Mutating a miniprotein binder for a DUF7344 protein

A lone tyrosine sits among helical leucines, near a proline-rich loop, at the binding site on the DUF7344 domain-containing protein of Natronorubrum texcoconense. The starting binder is a 90-residue miniprotein that faces this site with two helices. All structures here are computed, and outcomes reflect predictions about the interface rather than measured affinities.

Target sequence: MIRHDATVVSMANTALPFKSPPEPELLARYQRILDCLDSLSGAVPVDRLADELLALEPAADVERIRIRLHHSDLPRLEDTGVLSYDRTRRHVRLLE

Starting binder: DNMRLSSKAHITRNKIFVKAVQQWKKFPDEIGEVIAQLVSKFLNGIFDKEFIELTKKLKELLKEHLKKNPSPEVEEIVKLIEEFLKLIGQ

Modelled complex:
Amino acid sequence: MIRHDATVVSMANTALPFKSPPEPELLARYQRILDCLDSLSGAVPVDRLADELLALEPAADVERIRIRLHHSDLPRLEDTGVLSYDRTRRHVRLLE
Amino acid sequence: DNMRLSSKAHITRNKIFVKAVQQWKKFPDEIGEVIAQLVSKFLNGIFDKEFIELTKKLKELLKEHLKKNPSPEVEEIVKLIEEFLKLIGQ
């Protein structure tokens, strides 16, 4: 797969005119979050999680990771039932 | 009625999805559609009997696919599905 600046260009390169893989970047990002939480165990501060994710993303900005975790990724993952997110304390835990 | 998943089951399911979308170009539409339905259910927080049935269907479709299209990457996906089903008592 060739790296591209835009998702639309990447989909066109698959030669599937109306079917594309479901959310590949989102799923990969969620897996990195889950892997990190699994390795850290227990209630994990969001700042600690962001630092771990920064180590996996070569051009990432930790502030952007932190914002995305707080406002999007952790609330959405909580809605799926995989984790609980204490927004007040900024702690996250995988659910058993 | 949603089933409760252990953290290990959640991680294994998500590995299945990541690897399946990585192999997307190899799959005929029938397999792709089952993967898309499973991912959609996950993103909407749905883990019900239909999710389990679709997961078992995906396993069988991938095993049939492998007979004509050997692939270590697809074999790994089947093994992850078997692990997932075992973790949830299926």
């Amino acid at each position: 797969m060739i790296r591209h600046d835009a998702t639309v260009v990447s989909m066109a390169n698959t030669a599937l005119p109306f079917k594309s893989p479901p959310e590949p970047e989102l799923l990969a990002r969620y897996q990195r979050i889950l892997d990190c939480l699994d390795s850290l165990s227990g209630a994990v501060p969001v700042d600690r999680l962001a630092d771990e994710l920064l180590a996996l993303e070569p051009a990432a900005d930790v502030e952007r990771i932190r914002i995305r975790l707080h406002h999007s990724d952790l609330p959405r993952l909580e809605d799926t039932g995989v984790l609980s997110y204490d927004r007040t304390r900024r702690h996250v835990r995988l659910l058993e | 009625d949603n089933m409760r998943l252990s953290s290990k089951a959640h991680i294994t399911r998500n590995k299945i999805f990541v690897k399946a979308v990585q192999q997307w170009k190899k799959f005929p539409d029938e397999i792709g559609e089952v993967i898309a339905q499973l991912v959609s259910k996950f993103l909407n927080g749905i883990f019900d009997k239909e999710f389990i049935e679709l997961t078992k269907k995906l396993k069988e479709l991938l095993k049939e696919h492998l007979k004509k299209n050997p692939s270590p990457e697809v074999e790994e996906i089947v093994k992850l599905i078997e692990e997932f089903l075992k973790l949830i008592g299926q």

Each trial mutates the current lead, initially the starting binder, and is compared with it.

Problem 1. On the binder's first helix, Ser7 contacts target Leu94 and shares a backbone hydrogen bond with Leu95, while His10 rests on target Val82. What does S7A/H10I do?

Solution. The variant is expected to be a much weaker binder and is dropped. Ile10 still meets target Val82, but Ala7 only grazes Leu95 and Glu96. The lost hydrogen bond may matter, though this trial cannot separate the mutations.

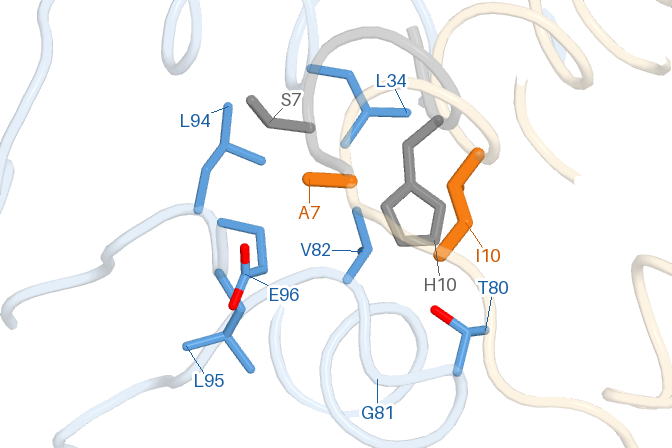
S7A/H10I near target Val82, Leu94 and Leu95, with old side chains gray, new ones orange and target residues blue. Here and below, any dashes link polar atoms that lie close in one sampled model; the text counts only contacts that most of the models share.

Problem 2. Binder Ser6, in a loop, brushes target Leu95 and Glu96. How does S6Q fare?

Solution. A much weaker binder is expected. Gln6 lies against target Glu96, and binder Phe42 loses target Tyr30. The longer side chain may shift the binder's seating.

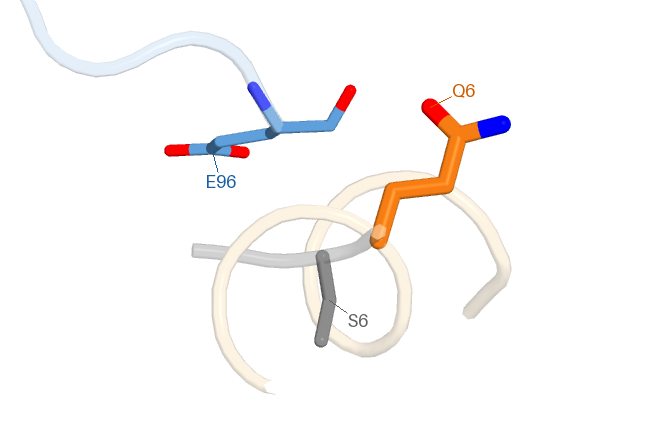
S6Q beside target Glu96.

Problem 3. Binder Trp24, on the first helix, covers target Ser20, Pro21 and Pro22. What follows from W24S?

Solution. This is expected to be a far weaker binder, and it cannot be placed reliably on the target. Proline rings stack well against aromatic faces, which serine lacks.

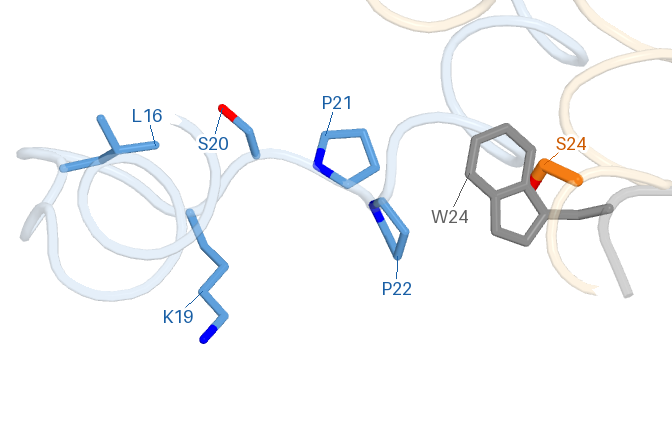
W24S with the target loop from Lys19 to Pro22.

Problem 4. Binder His10 leans on target Val82. What does H10I do alone?

Solution. It is expected to make a much weaker binder, so the first trial's loss need not involve S7A. Ile10 reaches only target Val82. Its branched shape may fit less well than a flat ring.

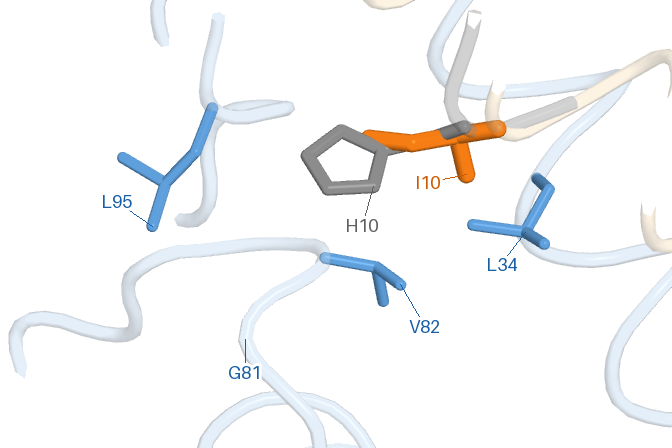
H10I near target Leu34, Val82 and Leu95.

Problem 5. On the second helix, binder Glu33 forms a salt bridge with target Lys19. What is the effect of E33V?

Solution. Expected binding is about the same, and the current lead stays. Val33 meets target Phe18, so a hydrophobic contact may offset the lost charge pair.

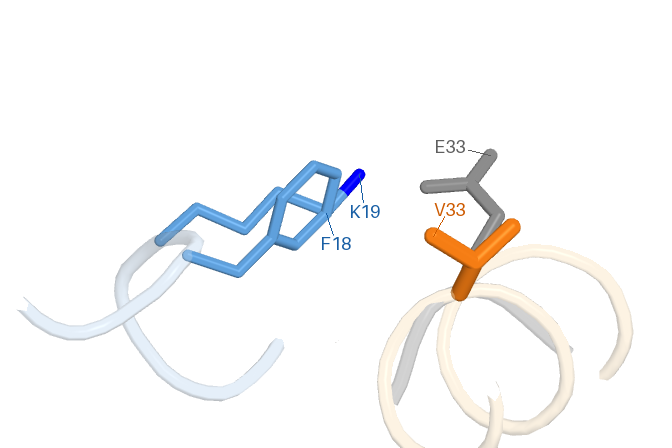
E33V with target Phe18 and Lys19.

Problem 6. How does H10L affect the binder, given the contact of His10 with target Val82?

Solution. Again, expect a much weaker binder. Leu10 touches only target Val82, although binder Ile11 gains target Leu34. Hydrophobicity alone seems insufficient at position 10.

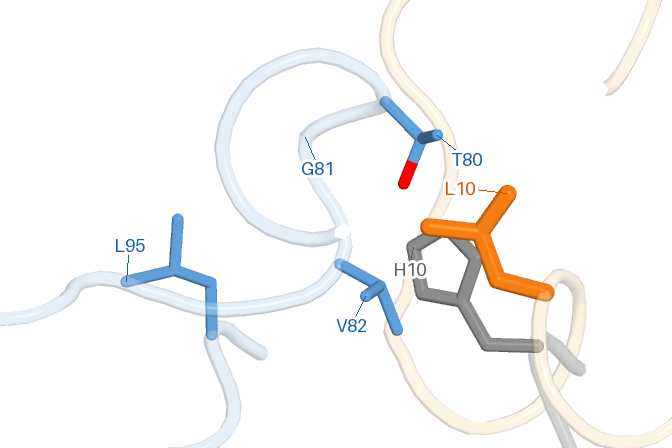
H10L near target Thr80, Val82 and Leu95.

Problem 7. What happens when H10F replaces that same histidine against target Val82?

Solution. The variant is expected to be a stronger binder and becomes the current lead. Phe10 spans target Leu34, Leu77, Thr80 and Val82, and binder Ser7 adds a hydrogen bond to the target Leu95 backbone. Binder Phe42 loses target Tyr30 and Thr80, but a broad nonpolar ring filling this hydrophobic patch probably outweighs that.

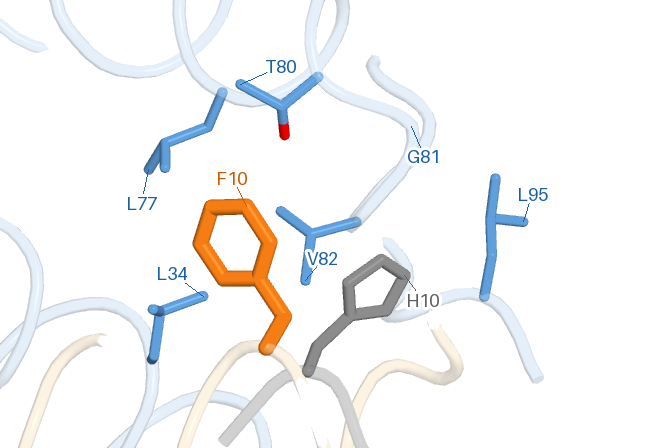
H10F among target Leu34, Leu77, Thr80 and Val82.

Problem 8. Binder Phe17, on the first helix, sits against target Leu27. What comes of F17L?

Solution. A weaker binder is expected. Leu17 hardly reaches target Leu27, and binder Val21 loses target Pro21. The smaller side chain probably leaves a gap.

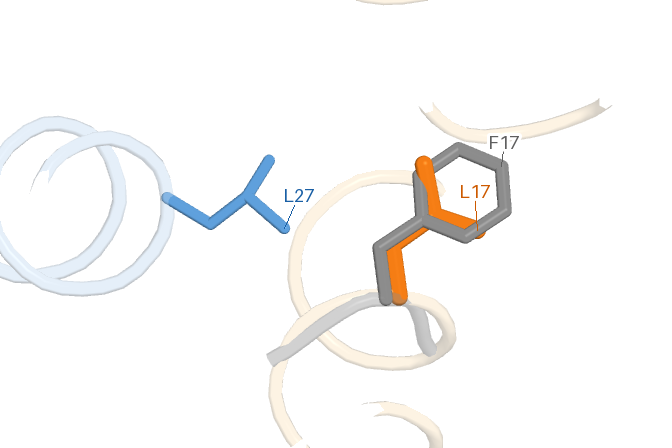
F17L beside target Leu27.

Problem 9. Binder Gly32, on the second helix, has no lasting target contact. Does G32K change anything?

Solution. Expected strength is essentially unchanged, so the mutation is not kept. Lys32 lies against target Phe18, apparently a peripheral contact of little value.

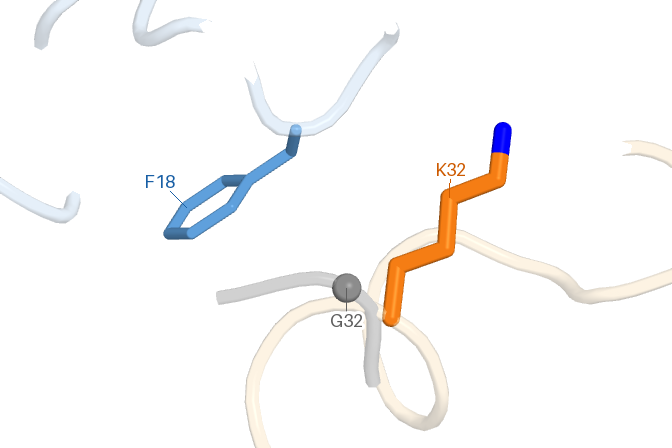
G32K beside target Phe18.

Problem 10. Binder Phe10 covers target Leu34, Leu77, Thr80 and Val82, and neighboring Ile11 contacts target Leu34 and Asp38. How does F10H/I11V compare?

Solution. It is expected to be a weaker binder. Val11 keeps both partners, while His10 holds only target Val82. Hydrogen bonds from binder Ser7 to target Leu95 and binder Asn14 to target Gln31 disappear. Undoing H10F could explain the loss, leaving the role of I11V unclear.

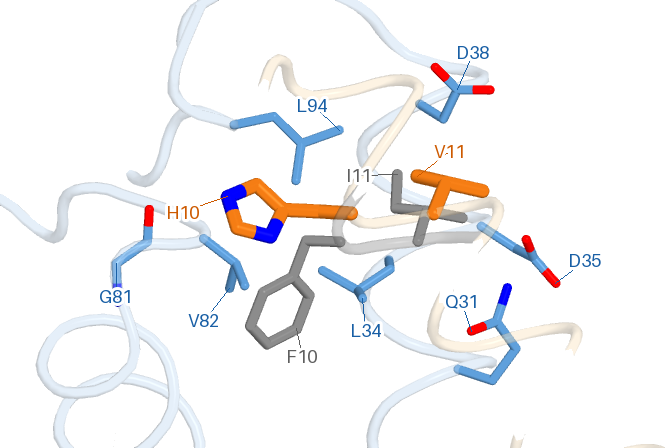
F10H/I11V near target Leu34, Asp38 and Val82.

Problem 11. Binder Arg4, in a loop, skims target Gly81, and Ile11 touches target Leu34 and Asp38. What does R4E/I11V do?

Solution. The pair is expected to give a much weaker binder. Glu4 has no stable contact, and Val11 retains only target Leu34. Reversing a charge near this acidic target could hurt, as could shortening residue 11.

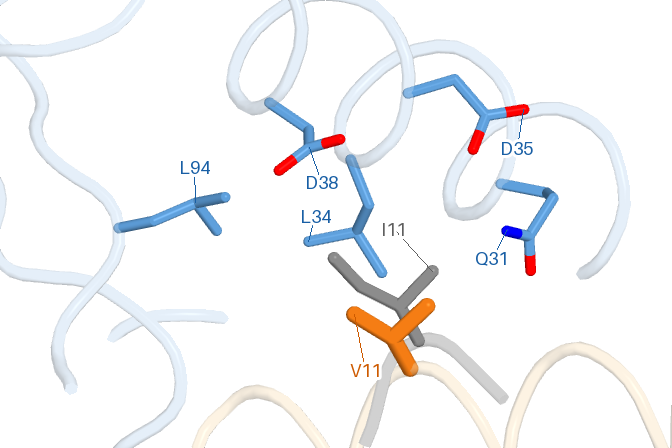
I11V near target Leu34 and Asp38.

Problem 12. Binder Phe10 fills the patch around target Val82, with Ile11 on target Leu34 and Asp38. What results from F10K/I11K?

Solution. Binding is expected to be about as strong, and the current lead stays. However, the binder adopts a different pose in which neither lysine holds a target contact. This gives no evidence that the hydrophobic patch accepts charge.

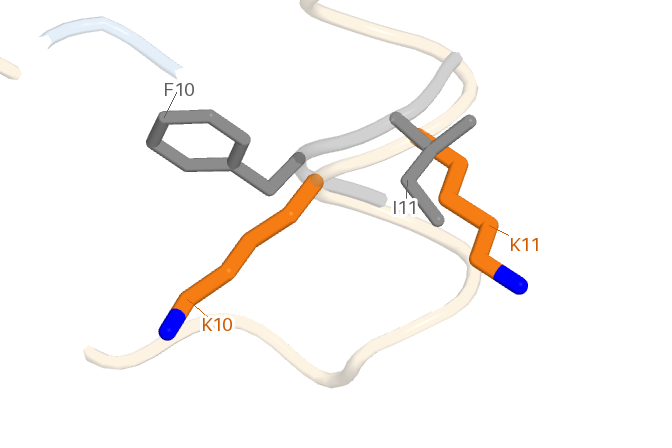
F10K/I11K, with the old binder laid onto the new pose and no target residue near enough to draw.

Problem 13. The backbone of binder Lys15 hydrogen bonds to target Gln31, and Asp29 on the second helix grazes target Pro17. How does K15Q/D29W fare?

Solution. Neither a stronger nor a weaker binder is expected, and the pair is set aside. Gln15 only brushes target Gln31, while Trp29 lies on target Lys19. Loss and gain may cancel, or both may be minor.

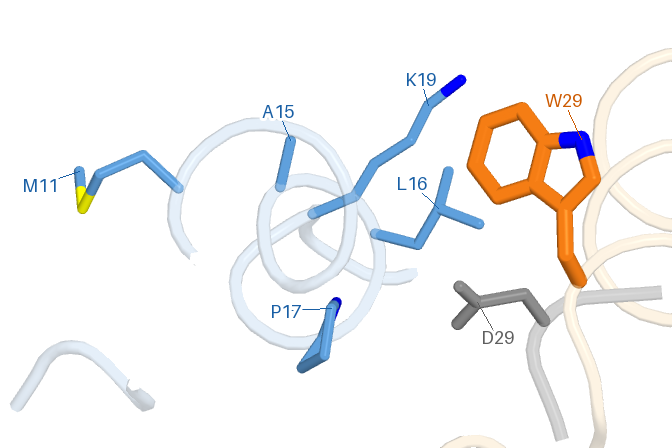
D29W near target Pro17 and Lys19.

Problem 14. On the second helix, binder Ala36 just reaches target Pro22, and Val39 contacts target Pro22 and Leu27. What is the effect of A36I/V39L?

Solution. Expect a far weaker binder. Leu39 keeps both partners and Ile36 has none, but binder Val21 and Trp24 lose target Pro22, and binder Leu43 loses target Leu26. Extra bulk from either mutation may pry the interface open.

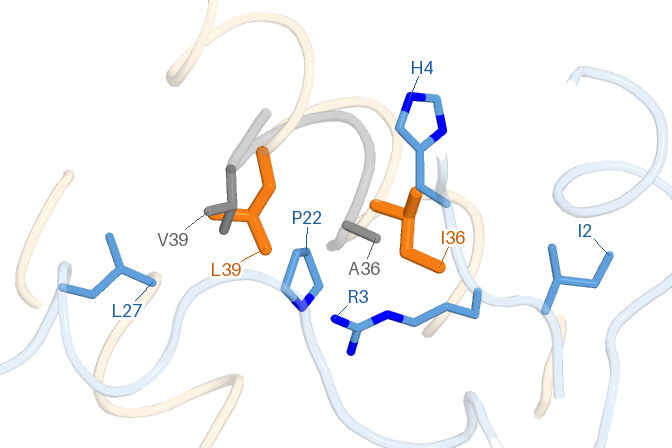
A36I/V39L near target Pro22 and Leu27.

Problem 15. Binder Asp1 makes no regular target contact, and Phe42 on the second helix rests on target Leu27. What comes of D1N/F42Y?

Solution. This variant is expected to be a stronger binder, and both mutations enter the current lead. Asn1 remains free and Tyr42 still rests on target Leu27, so contacts do not explain the gain. The added hydroxyl or the removed negative charge might help, but neither is tested alone.

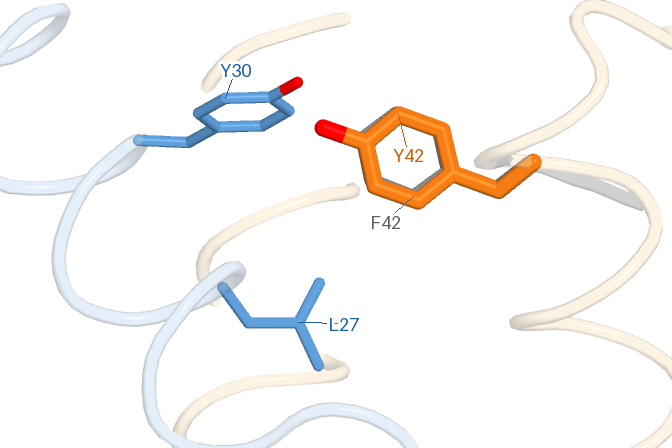
F42Y with target Leu27 and Tyr30.

Problem 16. Binder Phe17 contacts target Leu27, while Lys25, also on the first helix, has no persistent partner. What does F17M/K25L do?

Solution. A much weaker binder is expected. Met17 still meets target Leu27 and Leu25 stays free, but binder Val21 loses target Pro21, as with F17L. The rigid ring may support neighboring contacts, though K25L could share responsibility.

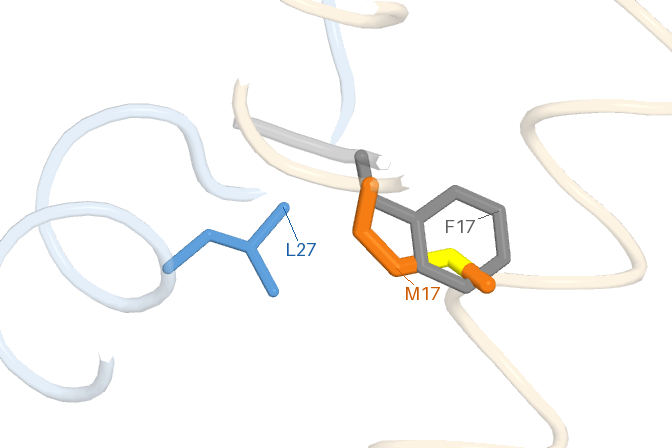
F17M beside target Leu27.

Problem 17. Binder Trp24 covers target Ser20, Pro21 and Pro22 and hydrogen bonds to the Lys19 backbone, while binder Pro28, in a loop, has no steady partner. How does W24T/P28Y fare?

Solution. It is expected to be a far weaker binder, with no trustworthy placement on the target. The resemblance to W24S points to the missing tryptophan, although replacing the proline may also disturb the binder's loop.

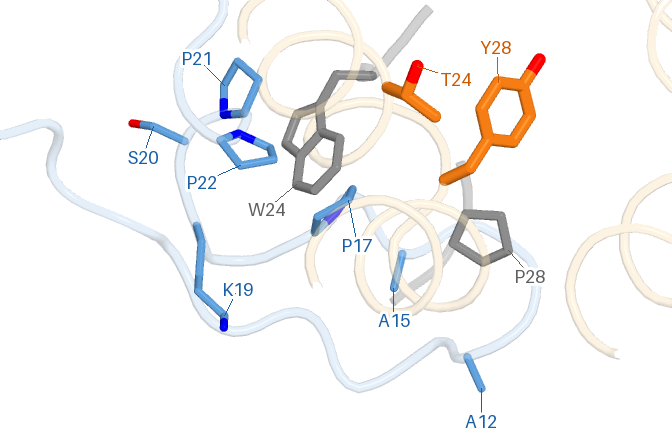
W24T/P28Y laid onto the earlier design's pose, near target Lys19 to Pro22.

The best design overall carries D1N/H10F/F42Y. It is expected to be a stronger binder than the start, and its interface is predicted with confidence.

Final binder: NNMRLSSKAFITRNKIFVKAVQQWKKFPDEIGEVIAQLVSKYLNGIFDKEFIELTKKLKELLKEHLKKNPSPEVEEIVKLIEEFLKLIGQ

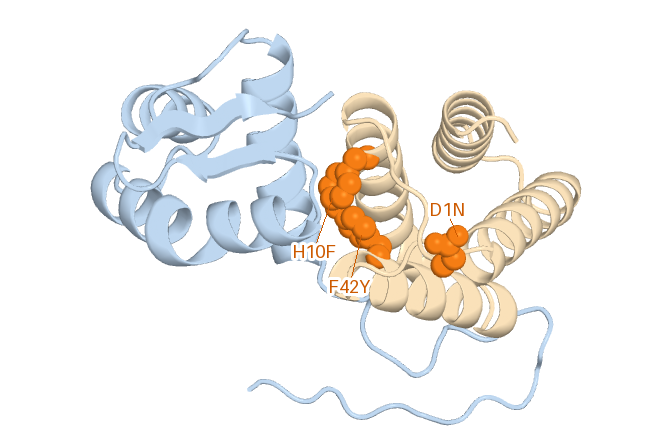
The final complex, with the target pale blue, the binder pale orange and side chains that differ from the start as orange spheres.

The predictions favor aromatic rings at three binder positions: phenylalanine at 10 against target Leu34, Leu77, Thr80 and Val82, phenylalanine at 17 against target Leu27, and tryptophan at 24 over the target's proline pair. Binder Val18, Val21, Val39 and Tyr42 complete the nonpolar cover of target Leu27, with Tyr42 favored only in company with Asn1. Binder Ile11 adds contact with target Leu34, and hydrogen bonds join binder Ser7 to target Leu95 and binder Asn14 to target Gln31.

The same predictions argue against isoleucine or leucine at binder position 10, smaller residues at 17 or 24, glutamine at 6, combined enlargement of 36 and 39, and R4E paired with I11V. New side-chain contacts with target Phe18 or Lys19 bring no predicted gain in these trials.